# Fitting a helical minibinder to a nonpolar patch with an acidic rim

This site, on a nuclear transport factor 2 family protein from Actinomycetota, poses a problem of mixed chemistry. A patch of aliphatic and aromatic side chains lies among aspartates, glutamates and exposed strand backbone. A binder has to cover the greasy surface while leaving the surrounding polar groups either water or a hydrogen-bond partner.

Target sequence: MVLCELENALSKDLEEVTRVLNLYIDGAGNGNADCLWSAFHESARWFGSMDGLDYDIDKDGFTALMVETPGNPSSAKIVDIQIAGTAATATVKEEGFWETNSFTNFFTLAFLDGRWQITCKTFAQTGGSRA

Starting minibinder, 83 residues: SKNLTPEEQEELNEKKLKRYQRSVDKFVEKFEDGKISRKSYYSLIKFILVQTKHYMSGHGVSPDDEDYAKLIDRMLELIEEAA

Here is the predicted structure of the unmutated complex.
């Protein structure tokens, strides 16, 4: 009875978190600003490193970046999702996001204002012909 | 890409250069219009710099290519100003 209700709640949260991650994948992969705006909290940031350079980009910044330099939505694979109540983490790996570049992206998500939203992406370049 | 004729490679190089130039112009415009923060702008110009250097290395564009060198120098100046 209580276990059945917990399993149903976790199943709905998993579906919604997965949907939000797919909005990231579509948004970044296709340069779709509306998908990115829907997926990310208004104060969300991207932090990461590529080729020895550090990046710290707010929501307006990474939306502009992906519209101008779309990736590849087929490059992405969701490899982990963990949910604890109103908080979650996820990992999306990208192989060939910009041609040969590969990334591992760690996400934090929160249930805020009645929906799951990505609050941070932390990424590292994990492969690429020009690294 | 490795199967391109010299003429096809040169046309691709010119298209990529114009694309990178346009991206820099767009980010400058958004920053000047107050639509992106200085910190984000700094990161975005660094990103195009990296992408441009990756393209040059992967497609045999000389560091001495006049138009590419001019764009690189422009991005380095913008990065310094935004730092």
């Amino acid at each position: 009875m209580v276990l059945c209700e917990l399993e149903n709640a976790l199943s709905k949260d998993l579906e919604e978190v997965t949907r939000v991650l797919n909005l990231y994948i579509d948004g970044a992969g296709n340069g779709n600003a509306d998908c990115l705006w829907s997926a990310f909290h208004e104060s969300a940031r991207w932090f990461g490193s590529m080729d020895g350079l550090d990046y710290d980009i707010d929501k307006d910044g990474f939306t502009a970046l992906m519209v101008e330099t779309p990736g590849n939505p087929s490059s992405a694979k969701i490899v982990d999702i963990q949910i604890a109540g109103t908080a979650a983490t996820a990992t999306v790996k990208e192989e060939g996001f910009w041609e040969t570049n590969s990334f591992t992206n760690f996400f934090t998500l929160a249930f805020l204002d009645g929906r799951w939203q990505i609050t941070c992406k932390t990424f590292a370049q994990t492969g690429g012909s020009r690294a | 890409s490795k199967n391109l004729t010299p003429e096809e490679q040169e046309e691709l190089n010119e298209k990529k250069l114009k694309r990178y130039q346009r991206s820099v112009d767009k980010f400058v415009e958004k920053f000047e219009d107050g639509k992106i923060s200085r910190k984000s702008y700094y990161s975005l110009i660094k990103f195009i710099l990296v992408q441009t250097k990756h393209y040059m290395s992967g497609h045999g564009v000389s560091p001495d290519d006049e138009d590419y060198a001019k764009l690189i120098d422009r991005m380095l100046e913008l990065i310094e100003e935004a730092a």

Every structure here is computed, and every verdict on binding is a prediction from the modeled interface rather than a measurement. Each variant is made from, and compared with, the baseline: the best design up to that point.

## 1. K46Y and H54Y

The K46Y/H54Y mutant looks like a step backward in predicted binding. On binder helix 2, K46 lies against target L53 and Y55 and hydrogen-bonds to the backbone of target D54, whereas tyrosine keeps only the L53 contact. Binder Y54 preserves histidine's hydrogen bond to target D51, but the pose shifts, and binder S43 and V50 lose contacts too. This variant cannot apportion the blame.

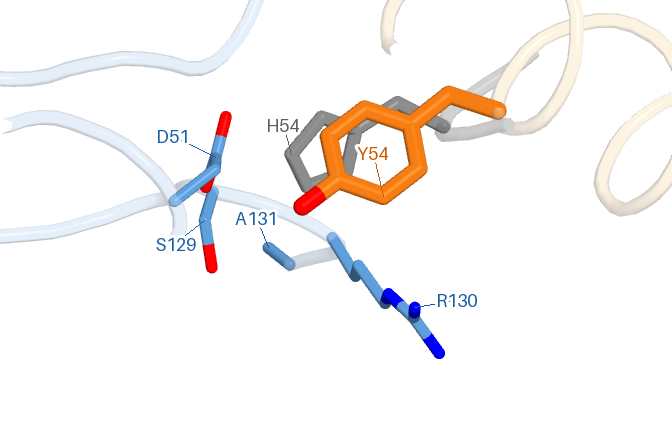
H54Y near target D51, S129, R130 and A131, with the old side chain gray, the new one orange and target residues blue. In every panel, a dashed line is a polar contact in that particular model; a bond that most other predictions lack is treated as absent in the text.

## 2. S37W

The S37W variant is one to drop, with far weaker predicted binding. Serine, in the loop before binder helix 2, hydrogen-bonds to target D58. Tryptophan instead rests against target R45 and D58, and its bulk is probably poor compensation for a hydroxyl paired with a carboxylate.

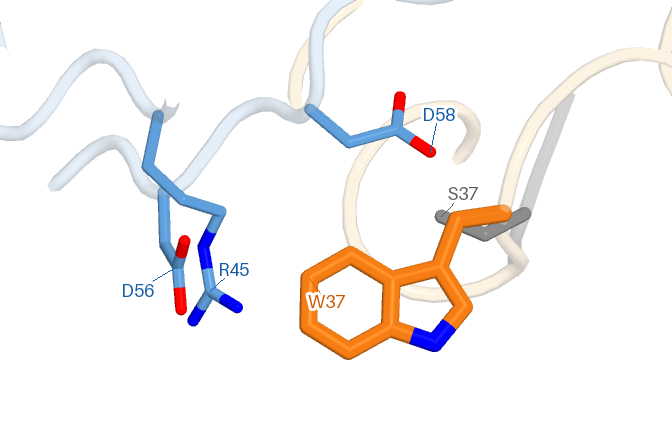
S37W beside target R45, D56 and D58.

## 3. F27V

Against the baseline, F27V is predicted to be far worse. F27 reaches from binder helix 1 to cover A64, L65 and E68 on the target's helix. With valine, the binder cannot be placed reliably, plausibly because the short side chain leaves that surface uncovered.

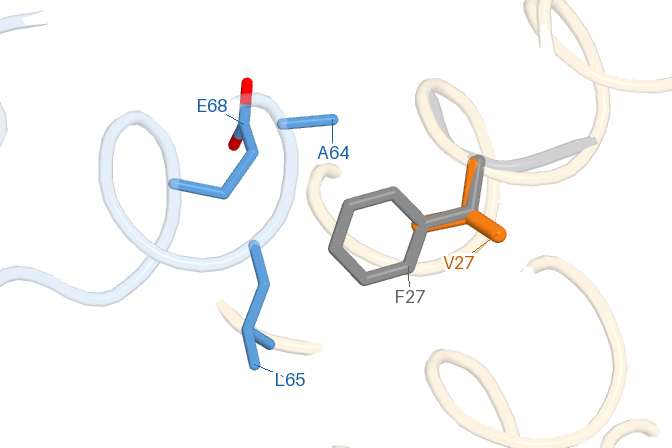
F27V laid onto the earlier design's pose, with target A64, L65 and E68.

## 4. L44P

The L44P variant is expected to engage the target far less strongly than the baseline. L44, on binder helix 2, nestles against target I57, G61 and L65, and the mutant yields no trustworthy bound arrangement. Proline lacks both leucine's reach and a backbone amide hydrogen, so it may damage the packing and the helix together.

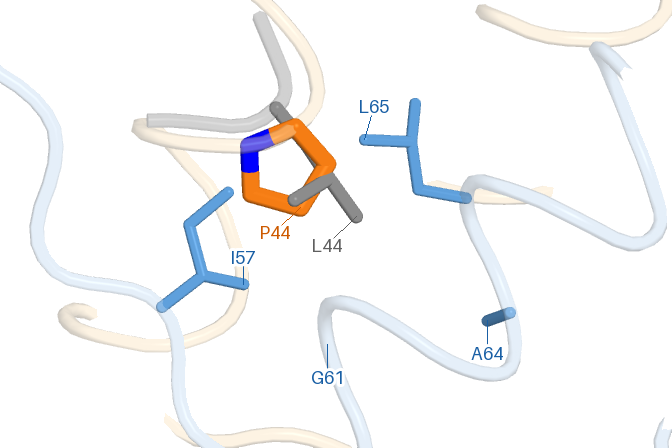
L44P facing target I57, G61, A64 and L65.

## 5. S37N and Q51Y

S37N with Q51Y makes what is predicted to be a far worse binder. The loop loses the serine that bonds to target D58, while on helix 2 a large ring replaces a glutamine that only grazes target W98 and N101. The modeled placement is too uncertain to show which mutation does the harm.

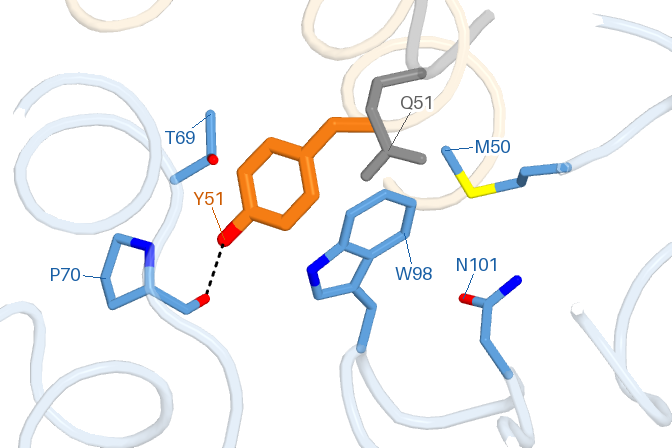
Q51Y among target M50, T69, P70, W98 and N101.

## 6. F47M

The F47M mutant looks like a large improvement in predicted binding, and it becomes the baseline. In the middle of binder helix 2, phenylalanine touches target M50, Y55, L65, T69 and W98. Methionine keeps Y55, L65 and W98, while new hydrogen bonds link binder Q51 to target T69 and binder H54 to target N101. A flexible nonpolar chain may let the helix settle more comfortably than a rigid ring does, so a residue can touch less and still help its neighbors.

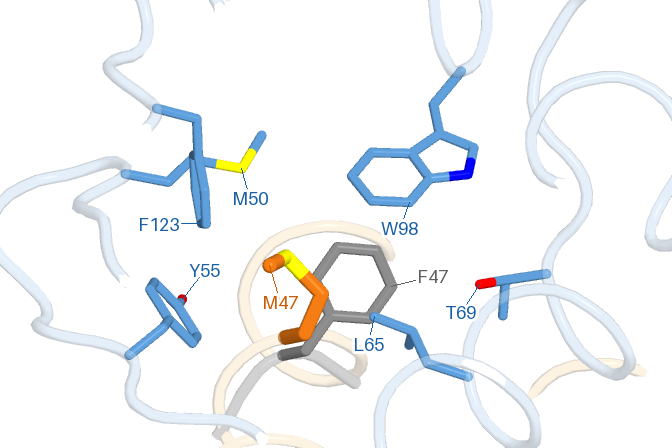
F47M among target M50, Y55, L65, T69, W98 and F123.

## 7. Q51T

The Q51T variant is dropped, as its computed binding is far worse. Binder Q51 now hydrogen-bonds to target T69 and lies against T69 and W98. Threonine gives no dependable pose; it is probably too short for the gap, and its branching near the backbone is less suited to a helix.

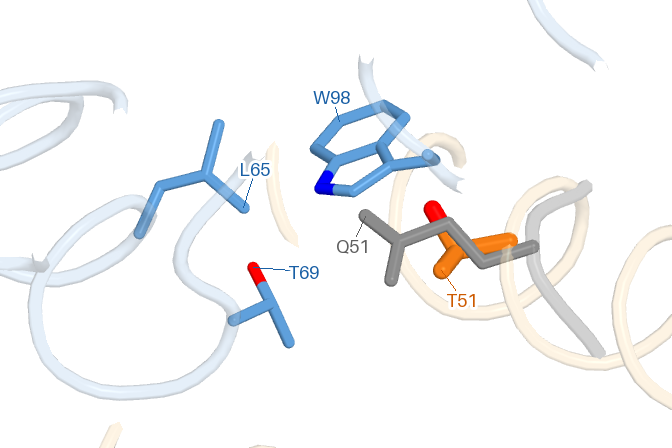
Q51T near target L65, T69 and W98.

## 8. S23A

Compared with the baseline, S23A is predicted to bind better, and it is carried forward. Serine and alanine both merely brush target E68 and T69 from binder helix 1, so the contacts do not explain the gain. Alanine's stronger preference for helices is one possible reason.

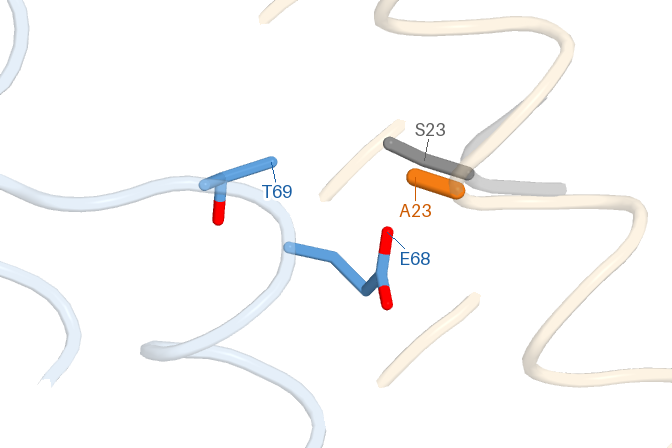
S23A opposite target E68 and T69.

## 9. R22K

The R22K variant is expected to engage the target about as strongly as the baseline, and is not kept. Arginine on binder helix 1 forms a salt bridge with target E68, which lysine scarcely reaches. That bridge seems to add little, as is common for ion pairs exposed to water.

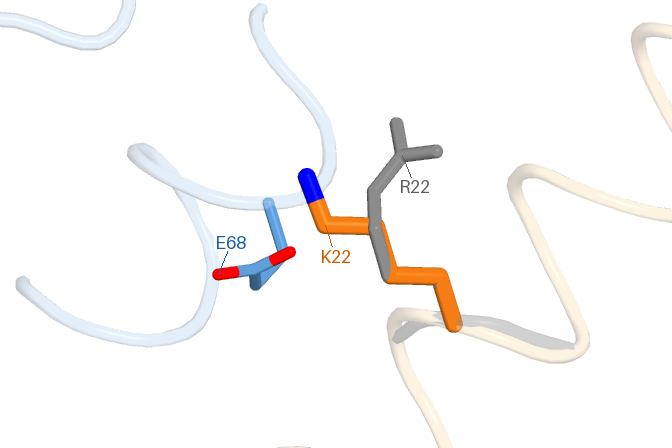
R22K beside target E68.

## 10. K46Y

K46Y alone probably makes a worse binder, according to the prediction. Tyrosine preserves the packing against target L53 and Y55 but loses the hydrogen bond to the backbone of target D54. That bond also disappears in variant 1, suggesting that lysine's value lies in combining a nonpolar stem with an amine that reaches a backbone carbonyl.

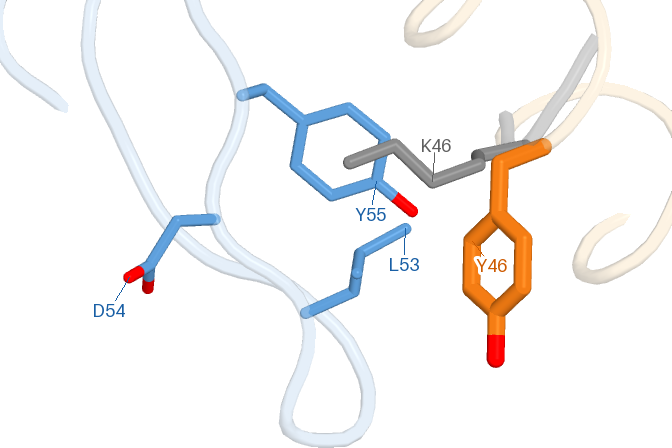
K46Y alongside target L53, D54 and Y55.

## 11. K39D and L44A

The K39D/L44A mutant looks like a setback in modeled binding. Early in binder helix 2, K39D turns a salt bridge with target D56 into a meeting of negative charges, while L44A largely withdraws from target I57, G61 and L65. Binder F27, I36 and S37 also lose contacts. Repulsion and lost packing are both plausible causes, and they cannot be separated here.

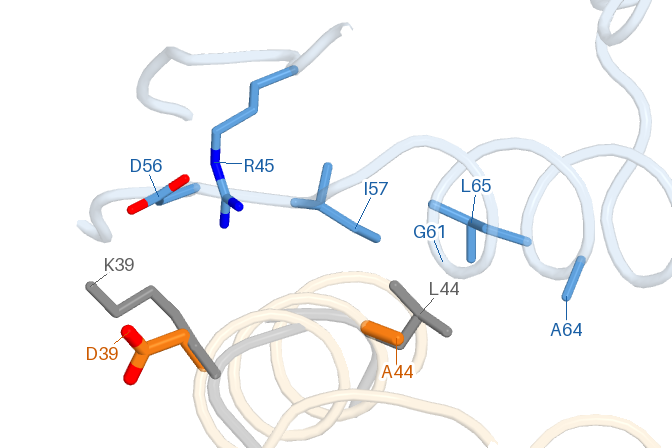
L44A and K39D with target R45, D56, I57, G61, A64 and L65.

## 12. R19M and H54Q

The R19M/H54Q variant is a keeper, predicted to bind better, and both mutations join the baseline. On binder helix 1, R19 by now only skims target E68 and P70, whereas methionine settles against target T69. On helix 2, Q54 keeps histidine's hydrogen bond to target N101 and exchanges contacts with target S129, R130 and A131 for a hydrogen bond to target D51.

Elsewhere, binder S37 now bonds to target D58 through its own backbone, and binder F27 and K46 lose some packing. The new nonpolar contact, the new hydrogen bonding or both may account for the gain.

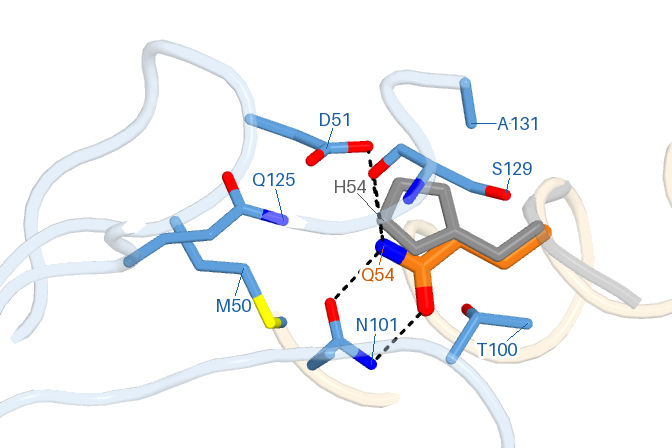
H54Q with nearby target residues including D51, N101, S129 and A131.

## 13. I48H

Set against the baseline, I48H is computed to bind worse. Isoleucine on binder helix 2 makes only glancing contact with target L65 and T69, and histidine just grazes T69. Yet contacts shift elsewhere: binder M47 gains target F123, while binder M19 leaves target T69 and binder K46 leaves target L53. Isoleucine may help position the helices from behind the interface.

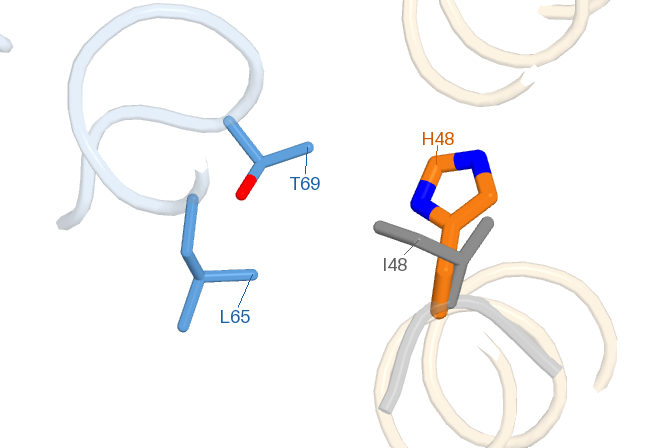
I48H near target L65 and T69.

## 14. K70E

The K70E variant is predicted to hold the target about as well as the baseline, which stays unchanged. Neither side chain makes lasting contact with the target from binder helix 3, which probably explains why reversing the charge matters so little.

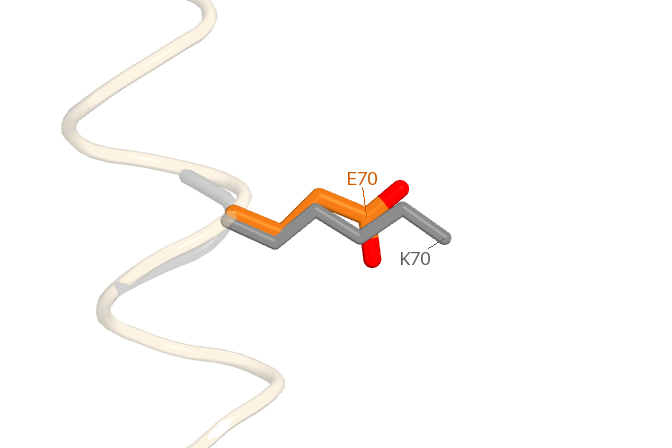
K70E, with no target residue close enough to be drawn.

## 15. Q51D and Y55R

Q51D with Y55R is expected to give a far worse binder. On helix 2, the new aspartate forms a salt bridge with target R130 in place of glutamine's contacts with target T69 and W98. Binder Y55 hardly meets target E99, and its replacement bonds to the backbone of target A131.

Binder K16 gains a salt bridge to target E99, but binder V50, Q54 and H59 lose contacts with target M50, N101 and E99, respectively. The new polar pairings apparently fail to repay these losses, though neither mutation is tested alone.

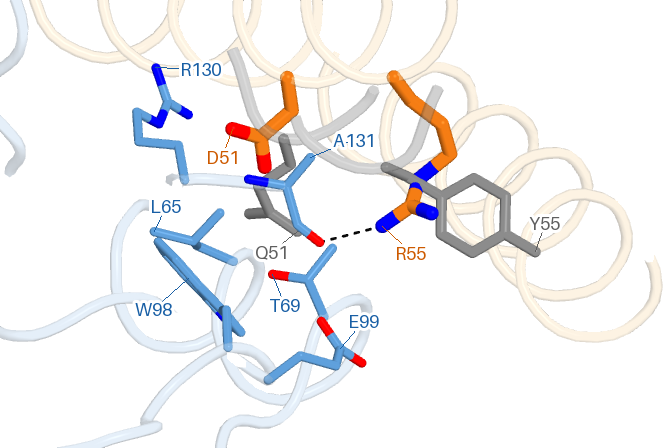
Q51D and Y55R with target L65, T69, W98, E99, R130 and A131.

## 16. S43R and K46G

The S43R/K46G mutant looks like a long step backward in predicted binding. Both original residues fasten binder helix 2 to a target strand: S43 meets target Y55, I57 and the backbone of D56, and K46 meets target L53 and the backbone of D54. No convincing pose remains. Arginine may crowd a tight space, while glycine removes a side chain and may loosen the helix.

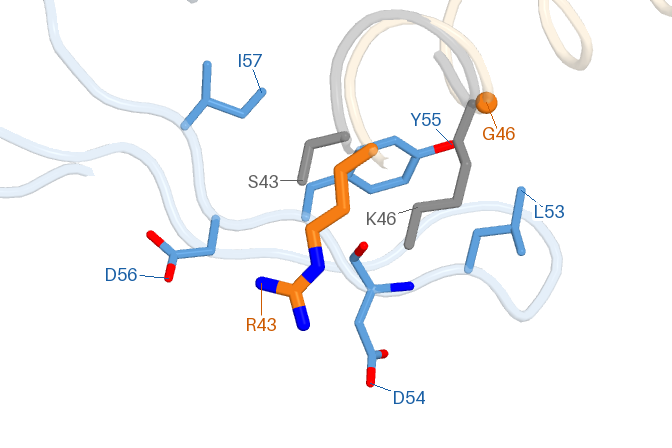
S43R and K46G along target L53, D54, Y55, D56 and I57.

## 17. I48E

The I48E variant is discarded, with far poorer predicted binding. Glutamate hydrogen-bonds to target Y55, replacing isoleucine's faint contacts with target L65 and T69, but it does so in a different pose. As with histidine, a polar side chain here seems to disturb the wider arrangement.

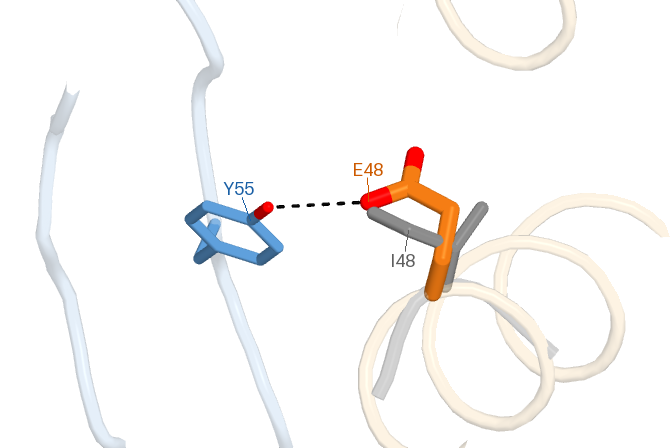
I48E and target Y55, with the old binder laid onto the new pose.

## 18. Q51M

Relative to the baseline, Q51M is predicted to be about equivalent, so glutamine stays. Methionine loses the hydrogen bond to target T69 but still lies against T69 and W98, while binder S40 and M47 gain packing with target D58 and F123, respectively. Together with the threonine result, this suggests that reach and flexibility matter more here than the hydrogen bond.

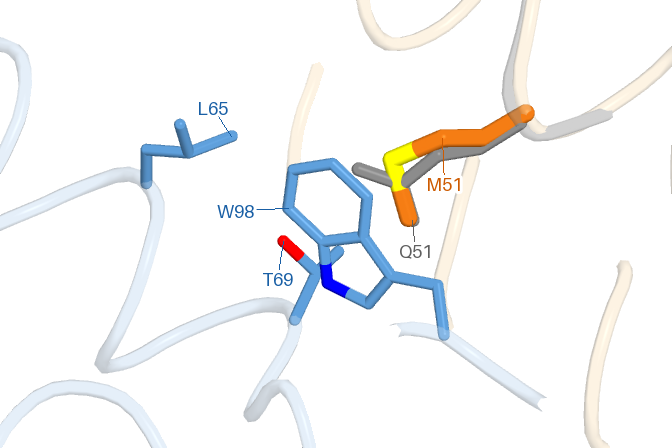
Q51M beside target L65, T69 and W98.

## 19. K35R

K35R is probably neutral for computed binding, and it is not carried forward. In the binder's loop, lysine and arginine both make only marginal contact with target D60, so the swap preserves the charge and changes little else.

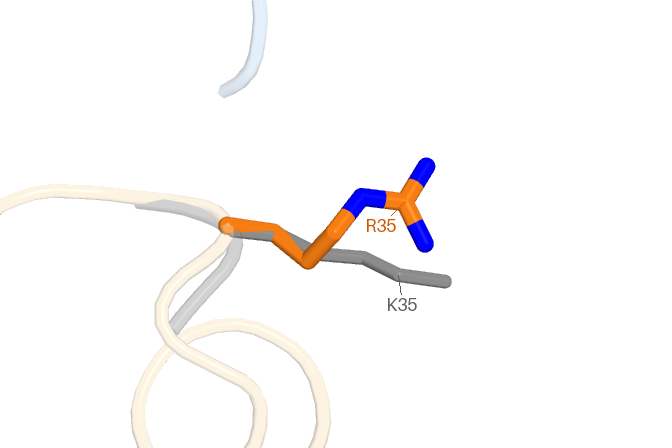
K35R, with no target residue near enough to be drawn.

## The resulting design

The best design overall carries R19M, S23A, F47M and H54Q. It is predicted to bind far better than the start, and its interface is modeled with confidence.

Final sequence: SKNLTPEEQEELNEKKLKMYQRAVDKFVEKFEDGKISRKSYYSLIKMILVQTKQYMSGHGVSPDDEDYAKLIDRMLELIEEAA

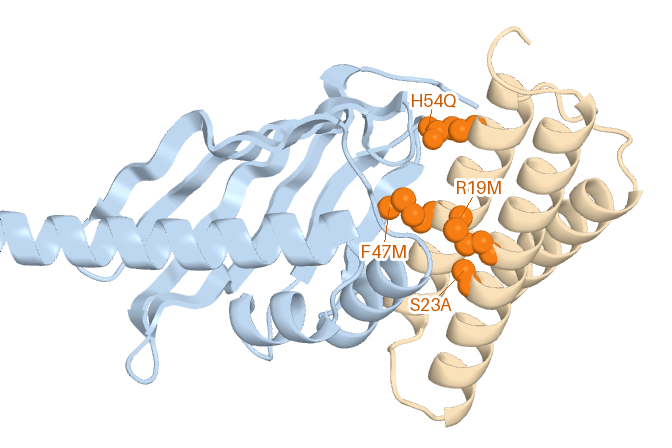
The whole final complex, with the target pale blue, the binder pale orange and the side chains that differ from the start as orange spheres.

## What this target wants from a binder

The predictions favor a nonpolar center with well-matched shapes: binder F27 over target A64 and L65, binder L44 against target I57, G61 and L65, and a flexible methionine at binder position 47 among target M50, Y55, L65 and W98. Binder position 51 does best with a long, uncharged chain, glutamine or methionine, that reaches target T69 and W98. Alanine at binder position 23 and isoleucine at 48 appear to support this center.

At the rim, the predictions favor well-placed hydrogen bonds. Binder S37, S40 and S43 fit closely along target D56 to D58, and binder K46 reaches the backbone of target D54. Binder Q54, bridging target D51 and N101, is favored jointly with binder M19.

The models argue against tryptophan at binder position 37, tyrosine at 46, valine at 27, proline at 44, polar residues at 48 and short ones at 51. They also disfavor the pairs K39D/L44A and S43R/K46G, while the swaps tried at binder positions 22, 35 and 70 change little. A new salt bridge or hydrogen bond offers no predicted advantage here when it comes at the cost of the central fit.